# Mutating a helical minibinder against a putative quinol monooxygenase

The target was a putative quinol monooxygenase from an unclassified Mucilaginibacter.

Target sequence: MEPLVLLIKFTANAGNKKEFKRLLMELFEAISKEPTFVNAILHEGVQQPDEILVYETWNETLENFLKVQMVKPYRALYEKALTALNVTRELSVYTPFASWVAEVPNRKLL

Starting binder: DDFDEKFRDAVEQLFKIFMNFIREIFLDYKEALKKAKHHHGDGGLSKKDRKKLFKKFIRALKNEIRYFLELLRILFRLHKRRREE

This is the structural model for those sequences.
């Protein structure tokens, strides 16, 4: 099964950004426990400080993601919060074709 | 065949998700109107307050439609690729 990569660019004004970051961290705490979750990295824009970029990888198809993940109750609460905070988003989907992860020489000690 | 059936099921599921999000946006708007009326007590909502709530509702609706269309385009793109393979 090919991994699913979602890139989501959020725009949250300075008045709402702190609260939105908190909500995102709560969301990813919940979804990081899902069996098909691989990883996620949350980024703040350097040139565009109102932007937050989420890079997330799932070991499942987009079709199954819609069926299983998008219907989770904690996502409904998150969607309501997005509306309340007037946060906008743009979604892009990618399929990875190569990856590298740096190995820590002392991983055997941990 | 199996690819076409899976594609149709995914589109149907996306519509169900979209309709649920749209319903929630309408419910939030109704609740906001209700709360604003109780806060004013005597006179109900001013035209200015109604316009502000309506603008927030329309913005939320537009954002959700945009998100739905992006997902739909992605589903079509993926289906096209699978048929070419």
């Amino acid at each position: 099964m090919e991994p699913l990569v979602l890139l989501i660019k959020f725009t949250a004004n300075a008045g709402n950004k702190k609260e939105f970051k908190r909500l995102l961290m709560e969301l990813f705490e919940a979804i990081s426990k899902e069996p098909t979750f691989v990883n996620a990295i949350l980024h703040e824009g350097v040139q565009q400080p109102d932007e937050i970029l989420v890079y997330e990888t799932w070991n499942e198809t987009l079709e199954n993601f819609l069926k299983v993940q998008m219907v989770k109750p904690y996502r409904a609460l998150y969607e309501k919060a997005l509306t309340a905070l007037n946060v906008t988003r743009e979604l892009s989907v990618y399929t990875p074709f190569a990856s590298w992860v740096a190995e820590v020489p002392n991983r055997k000690l941990l | 065949d199996d690819f076409d059936e899976k594609f149709r099921d995914a589109v149907e599921q996306l519509f169900k998700i979209f309709m649920n999000f749209i319903r929630e946006i309408f419910l939030d708007y109704k609740e906001a109107l209700k709360k604003a009326k109780h806060h004013h007590g005597d006179g109900g909502l001013s035209k200015k307050d109604r316009k502000k709530l309506f603008k927030k509702f329309i913005r939320a609706l537009k954002n959700e439609i945009r998100y739905f269309l992006e997902l739909l385009r992605i589903l079509f793109r993926l289906h096209k690729r699978r048929r070419e393979e």

All structures and effects on binding here are a model's predictions, and none was measured.

## Step 1: N63Q/L75K

On binder helix 2, Asn63 lay against target Thr88, and Leu75 against target Leu62, Glu63 and Leu66. The mutant was predicted to bind far more loosely than the starting design, the initial reference. The model could not place it reliably. A lysine charge beside the target's leucines may have been costly, though neither mutation was tested alone.

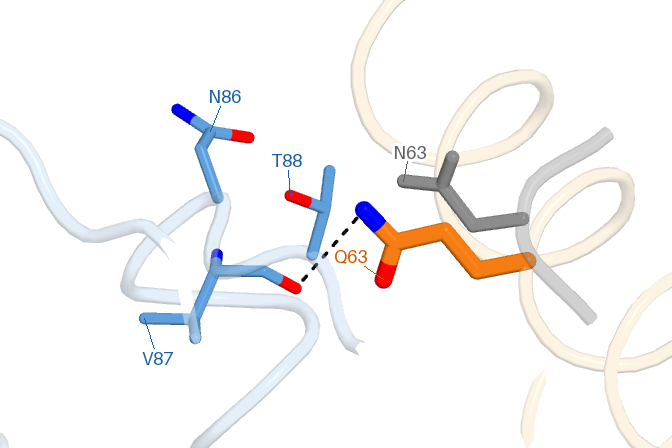
N63Q near target Asn86, Val87 and Thr88, with the old side chain gray, the new one orange and target residues blue. Here and below, any dashes link polar atoms that lie close in one sampled model; a bond that most other predictions lack is treated as absent in the text.

## Step 2: I17K/E24Q/R59K/L75K

On helix 1, Ile17 touched target Leu66 and Met70, and Glu24 formed a salt bridge with target Lys80. On helix 2, Arg59 met target Asn86, and Leu75 the patch around target Leu62. The prediction was a large regression, with no dependable binding position. Putting lysines against nonpolar surface was a plausible cause, perhaps compounded by removing the glutamate's charge.

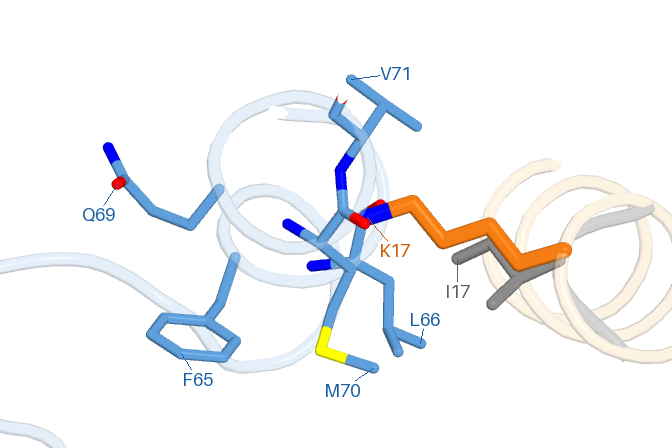
I17K overlaid on the reference pose, near target Leu66, Met70 and Val71.

## Step 3: R59N

Binder Arg59, which rested against target loop residue Asn86, was changed alone. Per the model, R59N probably left recognition intact, and the reference stayed. The shorter asparagine only grazed Asn86, suggesting that this contact contributed little.

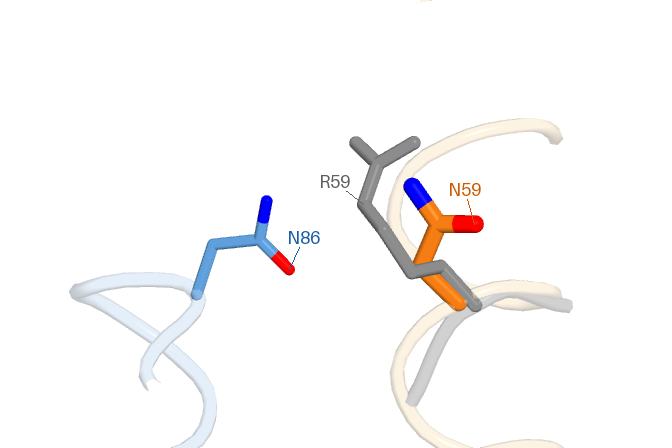
R59N beside target Asn86.

## Step 4: I17P

Proline replaced binder Ile17, the neighbor of target Leu66 and Met70. Predicted binding was looser, and the binder's placement was uncertain. Proline lacks the backbone amide hydrogen that a helix relies on, so it may have distorted helix 1 at the interface.

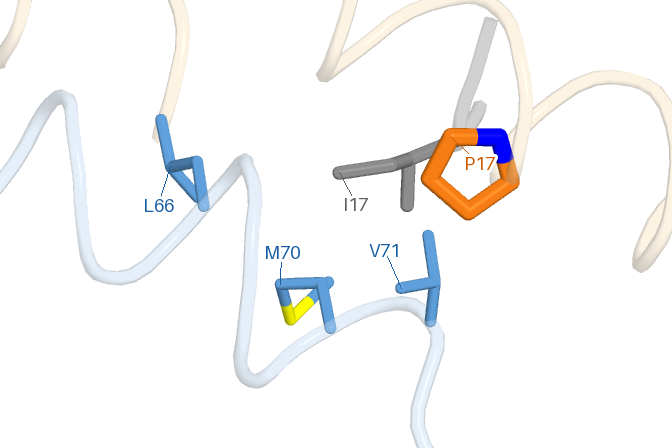
I17P near target Leu66, Met70 and Val71.

## Step 5: D28H/K56R/E64Q/L75A

Binder Asp28 paired with target Lys80, and Lys56 hydrogen-bonded to the target's Ala84 backbone. Glu64 paired with target Arg89 near the like-charged Glu79, while Leu75 covered target Leu62, Glu63 and Leu66. The computed result was essentially no change, so the reference was kept.

His28 leaned on Ala84, Arg56 kept the backbone bond, Gln64 hydrogen-bonded to Arg89, and Ala75 scarcely reached Leu62. Binder Gln13 and Ile17 lost target Leu66, and Glu24 lost its salt bridge. Reduced repulsion from Glu79 may have offset these losses.

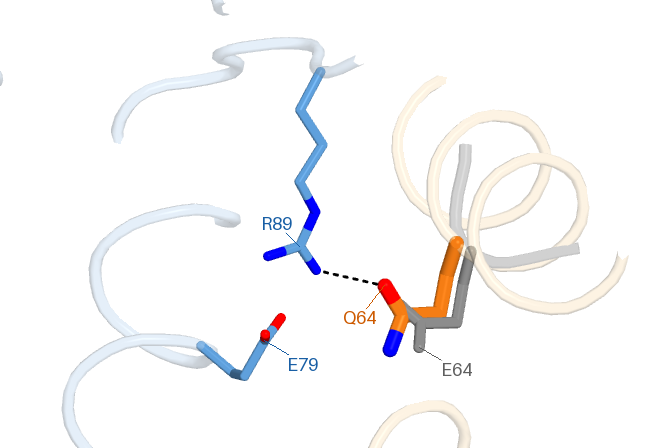
E64Q with target Glu79 and Arg89.

## Step 6: L75Y

Binder Leu75, seated against target Leu62, Glu63 and Leu66, became tyrosine. According to the model, this probably impaired recognition severely. No credible complex emerged. Since alanine had been tolerated in step 5, the likely problem was fitting a bulky, polar-tipped ring here, more than losing leucine's contacts.

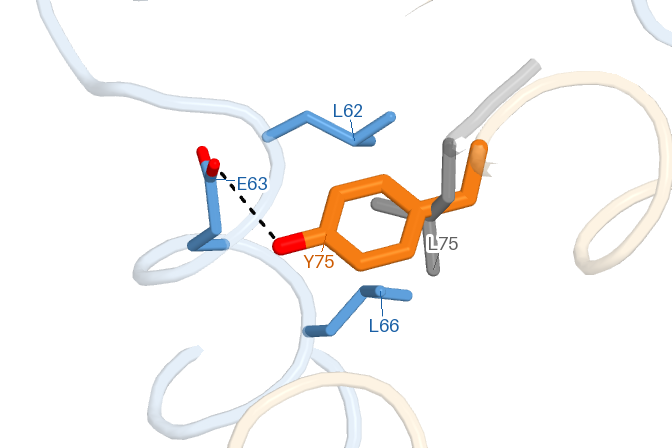
L75Y with target Leu62, Glu63 and Leu66.

## Step 7: I17V/A60S/L75Y/L78F

Binder Ile17 and Leu75 both touched target Leu66, Ala60 brushed target Thr83, and Leu78 met target Leu62. This combination was expected to bind much more loosely. Its position was unresolved. L75Y could have sufficed to cause the drop, so little could be learned about the other mutations.

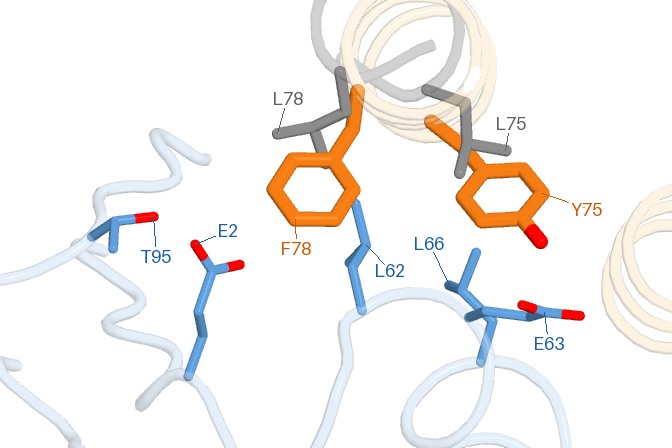
L75Y/L78F near target Leu62, Glu63 and Leu66.

## Step 8: L71F

Leu71, on binder helix 2, contacted only target Leu91. L71F was a predicted improvement and became the reference. The phenylalanine kept Leu91 and also reached target Leu62, Leu66 and Met70. Its larger ring apparently filled nonpolar space between the target's strand and helical surface that leucine had left open.

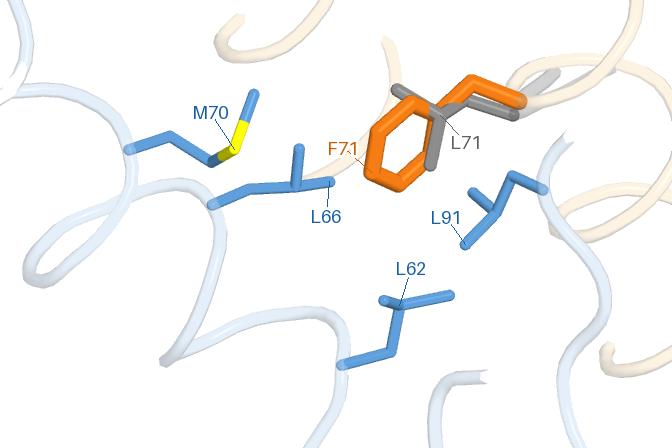
L71F among target Leu62, Leu66, Met70 and Leu91.

## Step 9: A10L/I17L/F21L/Y67Q

In the new reference, Ala10 touched target Glu63, and Ile17 target Leu66, Met70 and Val71. Phe21 met target Met70 and Glu79, and Tyr67 target Arg89 and Leu91. The model suggested greatly impaired recognition and offered no trustworthy pose. Removing both aromatic rings may have cost too much packing, though crowding at position 10 was also possible.

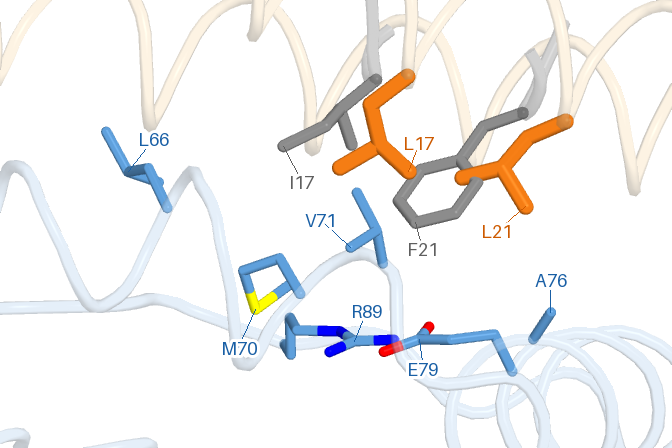
I17L/F21L near target Leu66, Met70, Val71, Glu79 and Arg89.

## Step 10: I17L/E24M

Binder Ile17 sat against target Leu66, Met70 and Val71, while Glu24 paired with target Lys80. The double mutant was predicted to bind more tightly and was carried forward.

Leu17 retained only Met70, and Met24 lay along target Glu79 and Lys80. Binder Phe21 gained target Leu82 and Thr83, Lys56 replaced Arg59 against target Asn86, and Glu70 lost a hydrogen bond to the target's Leu91 backbone. Better packing along helix 1 may have outweighed the lost polar interactions, but neither mutation could be credited alone.

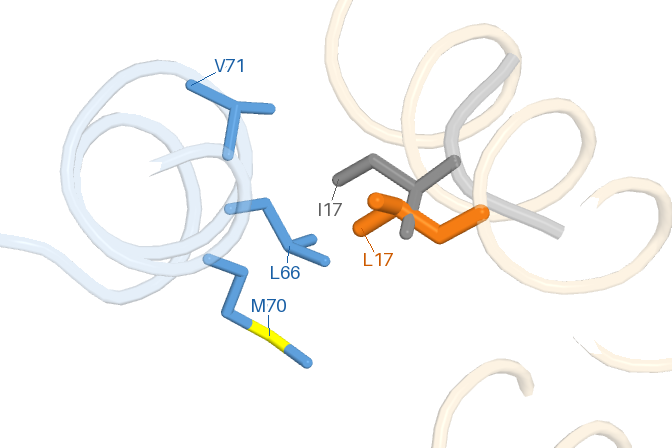
I17L with target Leu66, Met70 and Val71.

## Step 11: K34E/H38K/K55Q/E70N

Binder Lys34, His38 and Lys55 had no consistent target partners, and Glu70 only skimmed target Leu91. The set was computed to improve on the reference and replaced it.

Asn70 hydrogen-bonded to the Leu91 backbone, while the other new residues remained unengaged. Binder Phe21, Lys56 and Tyr67 lost target Thr83, Asn86 and Leu91, respectively. A short, neutral amide suits an exposed strand backbone, making E70N the most plausible contributor, although it was not isolated.

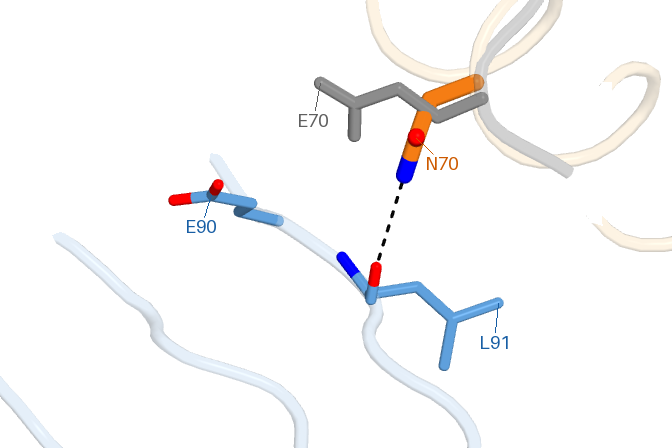
E70N beside target Glu90 and Leu91.

## Step 12: D28L

Binder Asp28 held a salt bridge to target Lys80 and a hydrogen bond to target Thr83. Per the model, D28L probably weakened recognition sharply. Leucine touched both residues but could make neither bond. Nonpolar contacts also shifted, with binder Phe21 losing target Leu82 and Phe71 losing target Met70. Histidine had been tolerated in step 5's combination, so polarity may have mattered more than charge itself.

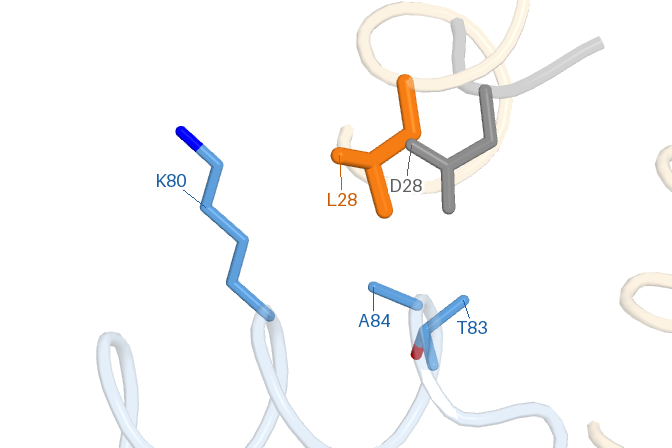
D28L near target Lys80, Thr83 and Ala84.

## Step 13: A10G/F21I

Binder Ala10 met target Glu63, and Phe21 spanned target Glu79, Leu82 and Arg89. Modelled binding was looser than the reference's. Both replacements made only glancing contacts, and binder Asp28 lost its bond to target Thr83. Isoleucine probably lacked the ring's reach, while glycine may have loosened the helix.

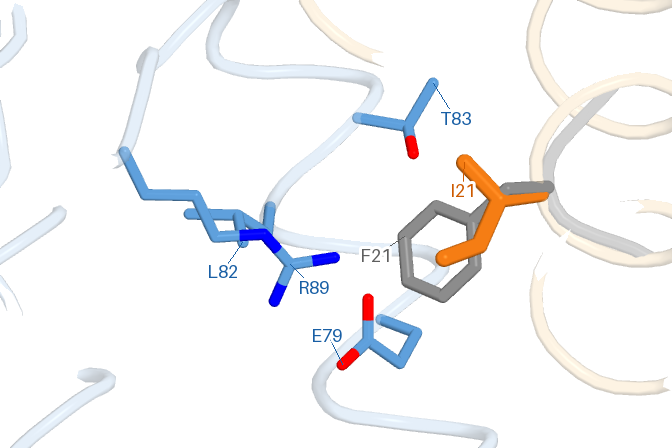
F21I among target Glu79, Leu82, Thr83 and Arg89.

## Step 14: F21G/Y67D/F71L/I74A

Binder Phe21 and Tyr67 both touched target Arg89, Phe71 occupied the nonpolar patch, and Ile74 covered target Leu91 and Val93. The predicted outcome was a steep regression. Gly21 had no lasting contact, Asp67 only faint ones, Leu71 kept just Leu91, and Ala74 just Val93. Shrinking these side chains together presumably hollowed out the interface.

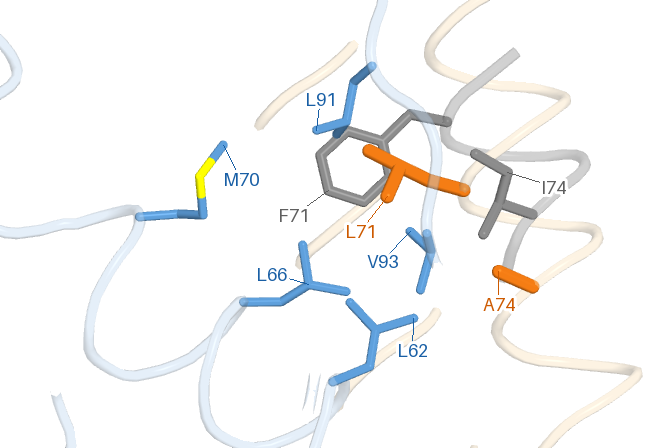
F71L/I74A with target Leu62, Leu66, Met70, Leu91 and Val93.

## Step 15: Y67I

Binder Tyr67, lying against target Arg89, became isoleucine. The model indicated a probable major loss of recognition and could not settle on a bound arrangement. A flat ring can lie along arginine in a way isoleucine cannot, which would also fit the results for the combinations containing glutamine or aspartate here.

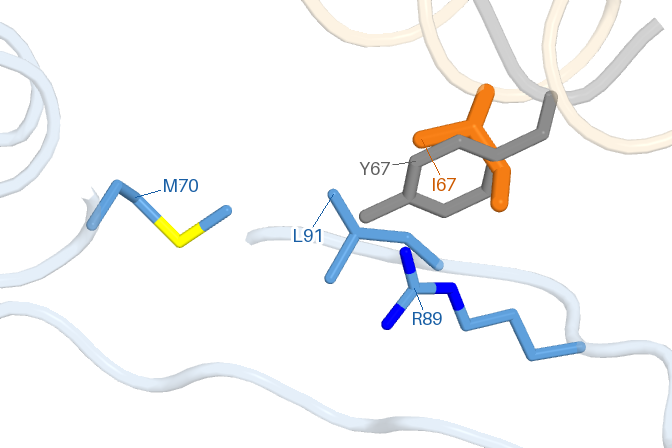
Y67I near target Met70, Arg89 and Leu91.

## Step 16: K6M/Q13S/M24E/R83K

Binder Lys6 brushed target Glu63, Gln13 touched target Lys67 and Val71, Met24 met target Glu79, and Arg83 had no regular partner. The variant was predicted to bind much like the reference and was not adopted.

Met6 reached target Thr61 and Glu63, Ser13 met target Leu66 and Lys67, Glu24 regained target Lys80, and Lys83 stayed unengaged. These exchanges seemed roughly even, suggesting that Met24 was not essential.

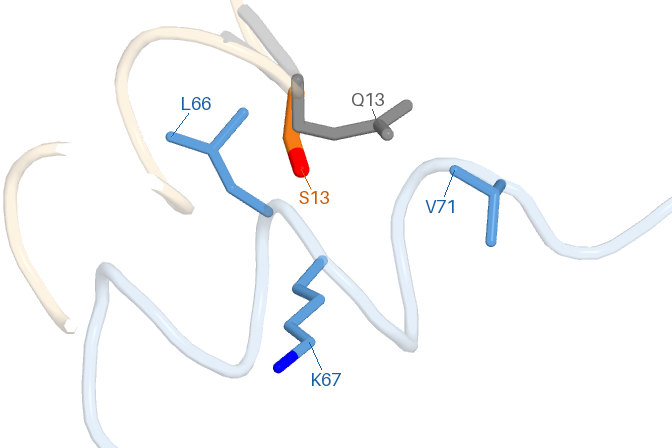
Q13S near target Leu66, Lys67 and Val71.

## The resulting design

The best design came from step 11 and carried I17L/E24M/K34E/H38K/K55Q/E70N/L71F. It was predicted to bind far better than the start, with a confidently modelled interface.

Final binder: DDFDEKFRDAVEQLFKLFMNFIRMIFLDYKEALEKAKKHHGDGGLSKKDRKKLFQKFIRALKNEIRYFLNFLRILFRLHKRRREE

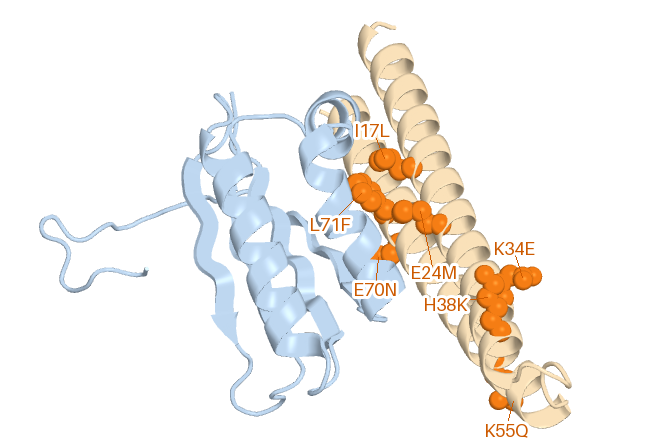
The final complex, with the target pale blue, the binder pale orange and side chains differing from the start as orange spheres.

## What the predictions favored

The predictions favored a nonpolar center, with binder Phe71 spanning target Leu62, Leu66, Met70 and Leu91, and Tyr67 lying against target Arg89. At the edge, they preferred Asp28 to leucine opposite target Lys80 and Thr83. Single mutations supported each of these choices. Evidence for binder Leu17, Phe21, Ile74 and the backbone-binding Asn70 came only from combinations, while positions 13, 24 and 59 appeared more forgiving.

The changes to avoid on the binder were proline at 17, tyrosine and probably lysine at 75, leucine at 28, and removal of the central aromatic rings. Extra bulk was favored at 71, where there seemed to be nonpolar space to fill, whereas 75, one helical turn away, appeared to need a modest aliphatic side chain.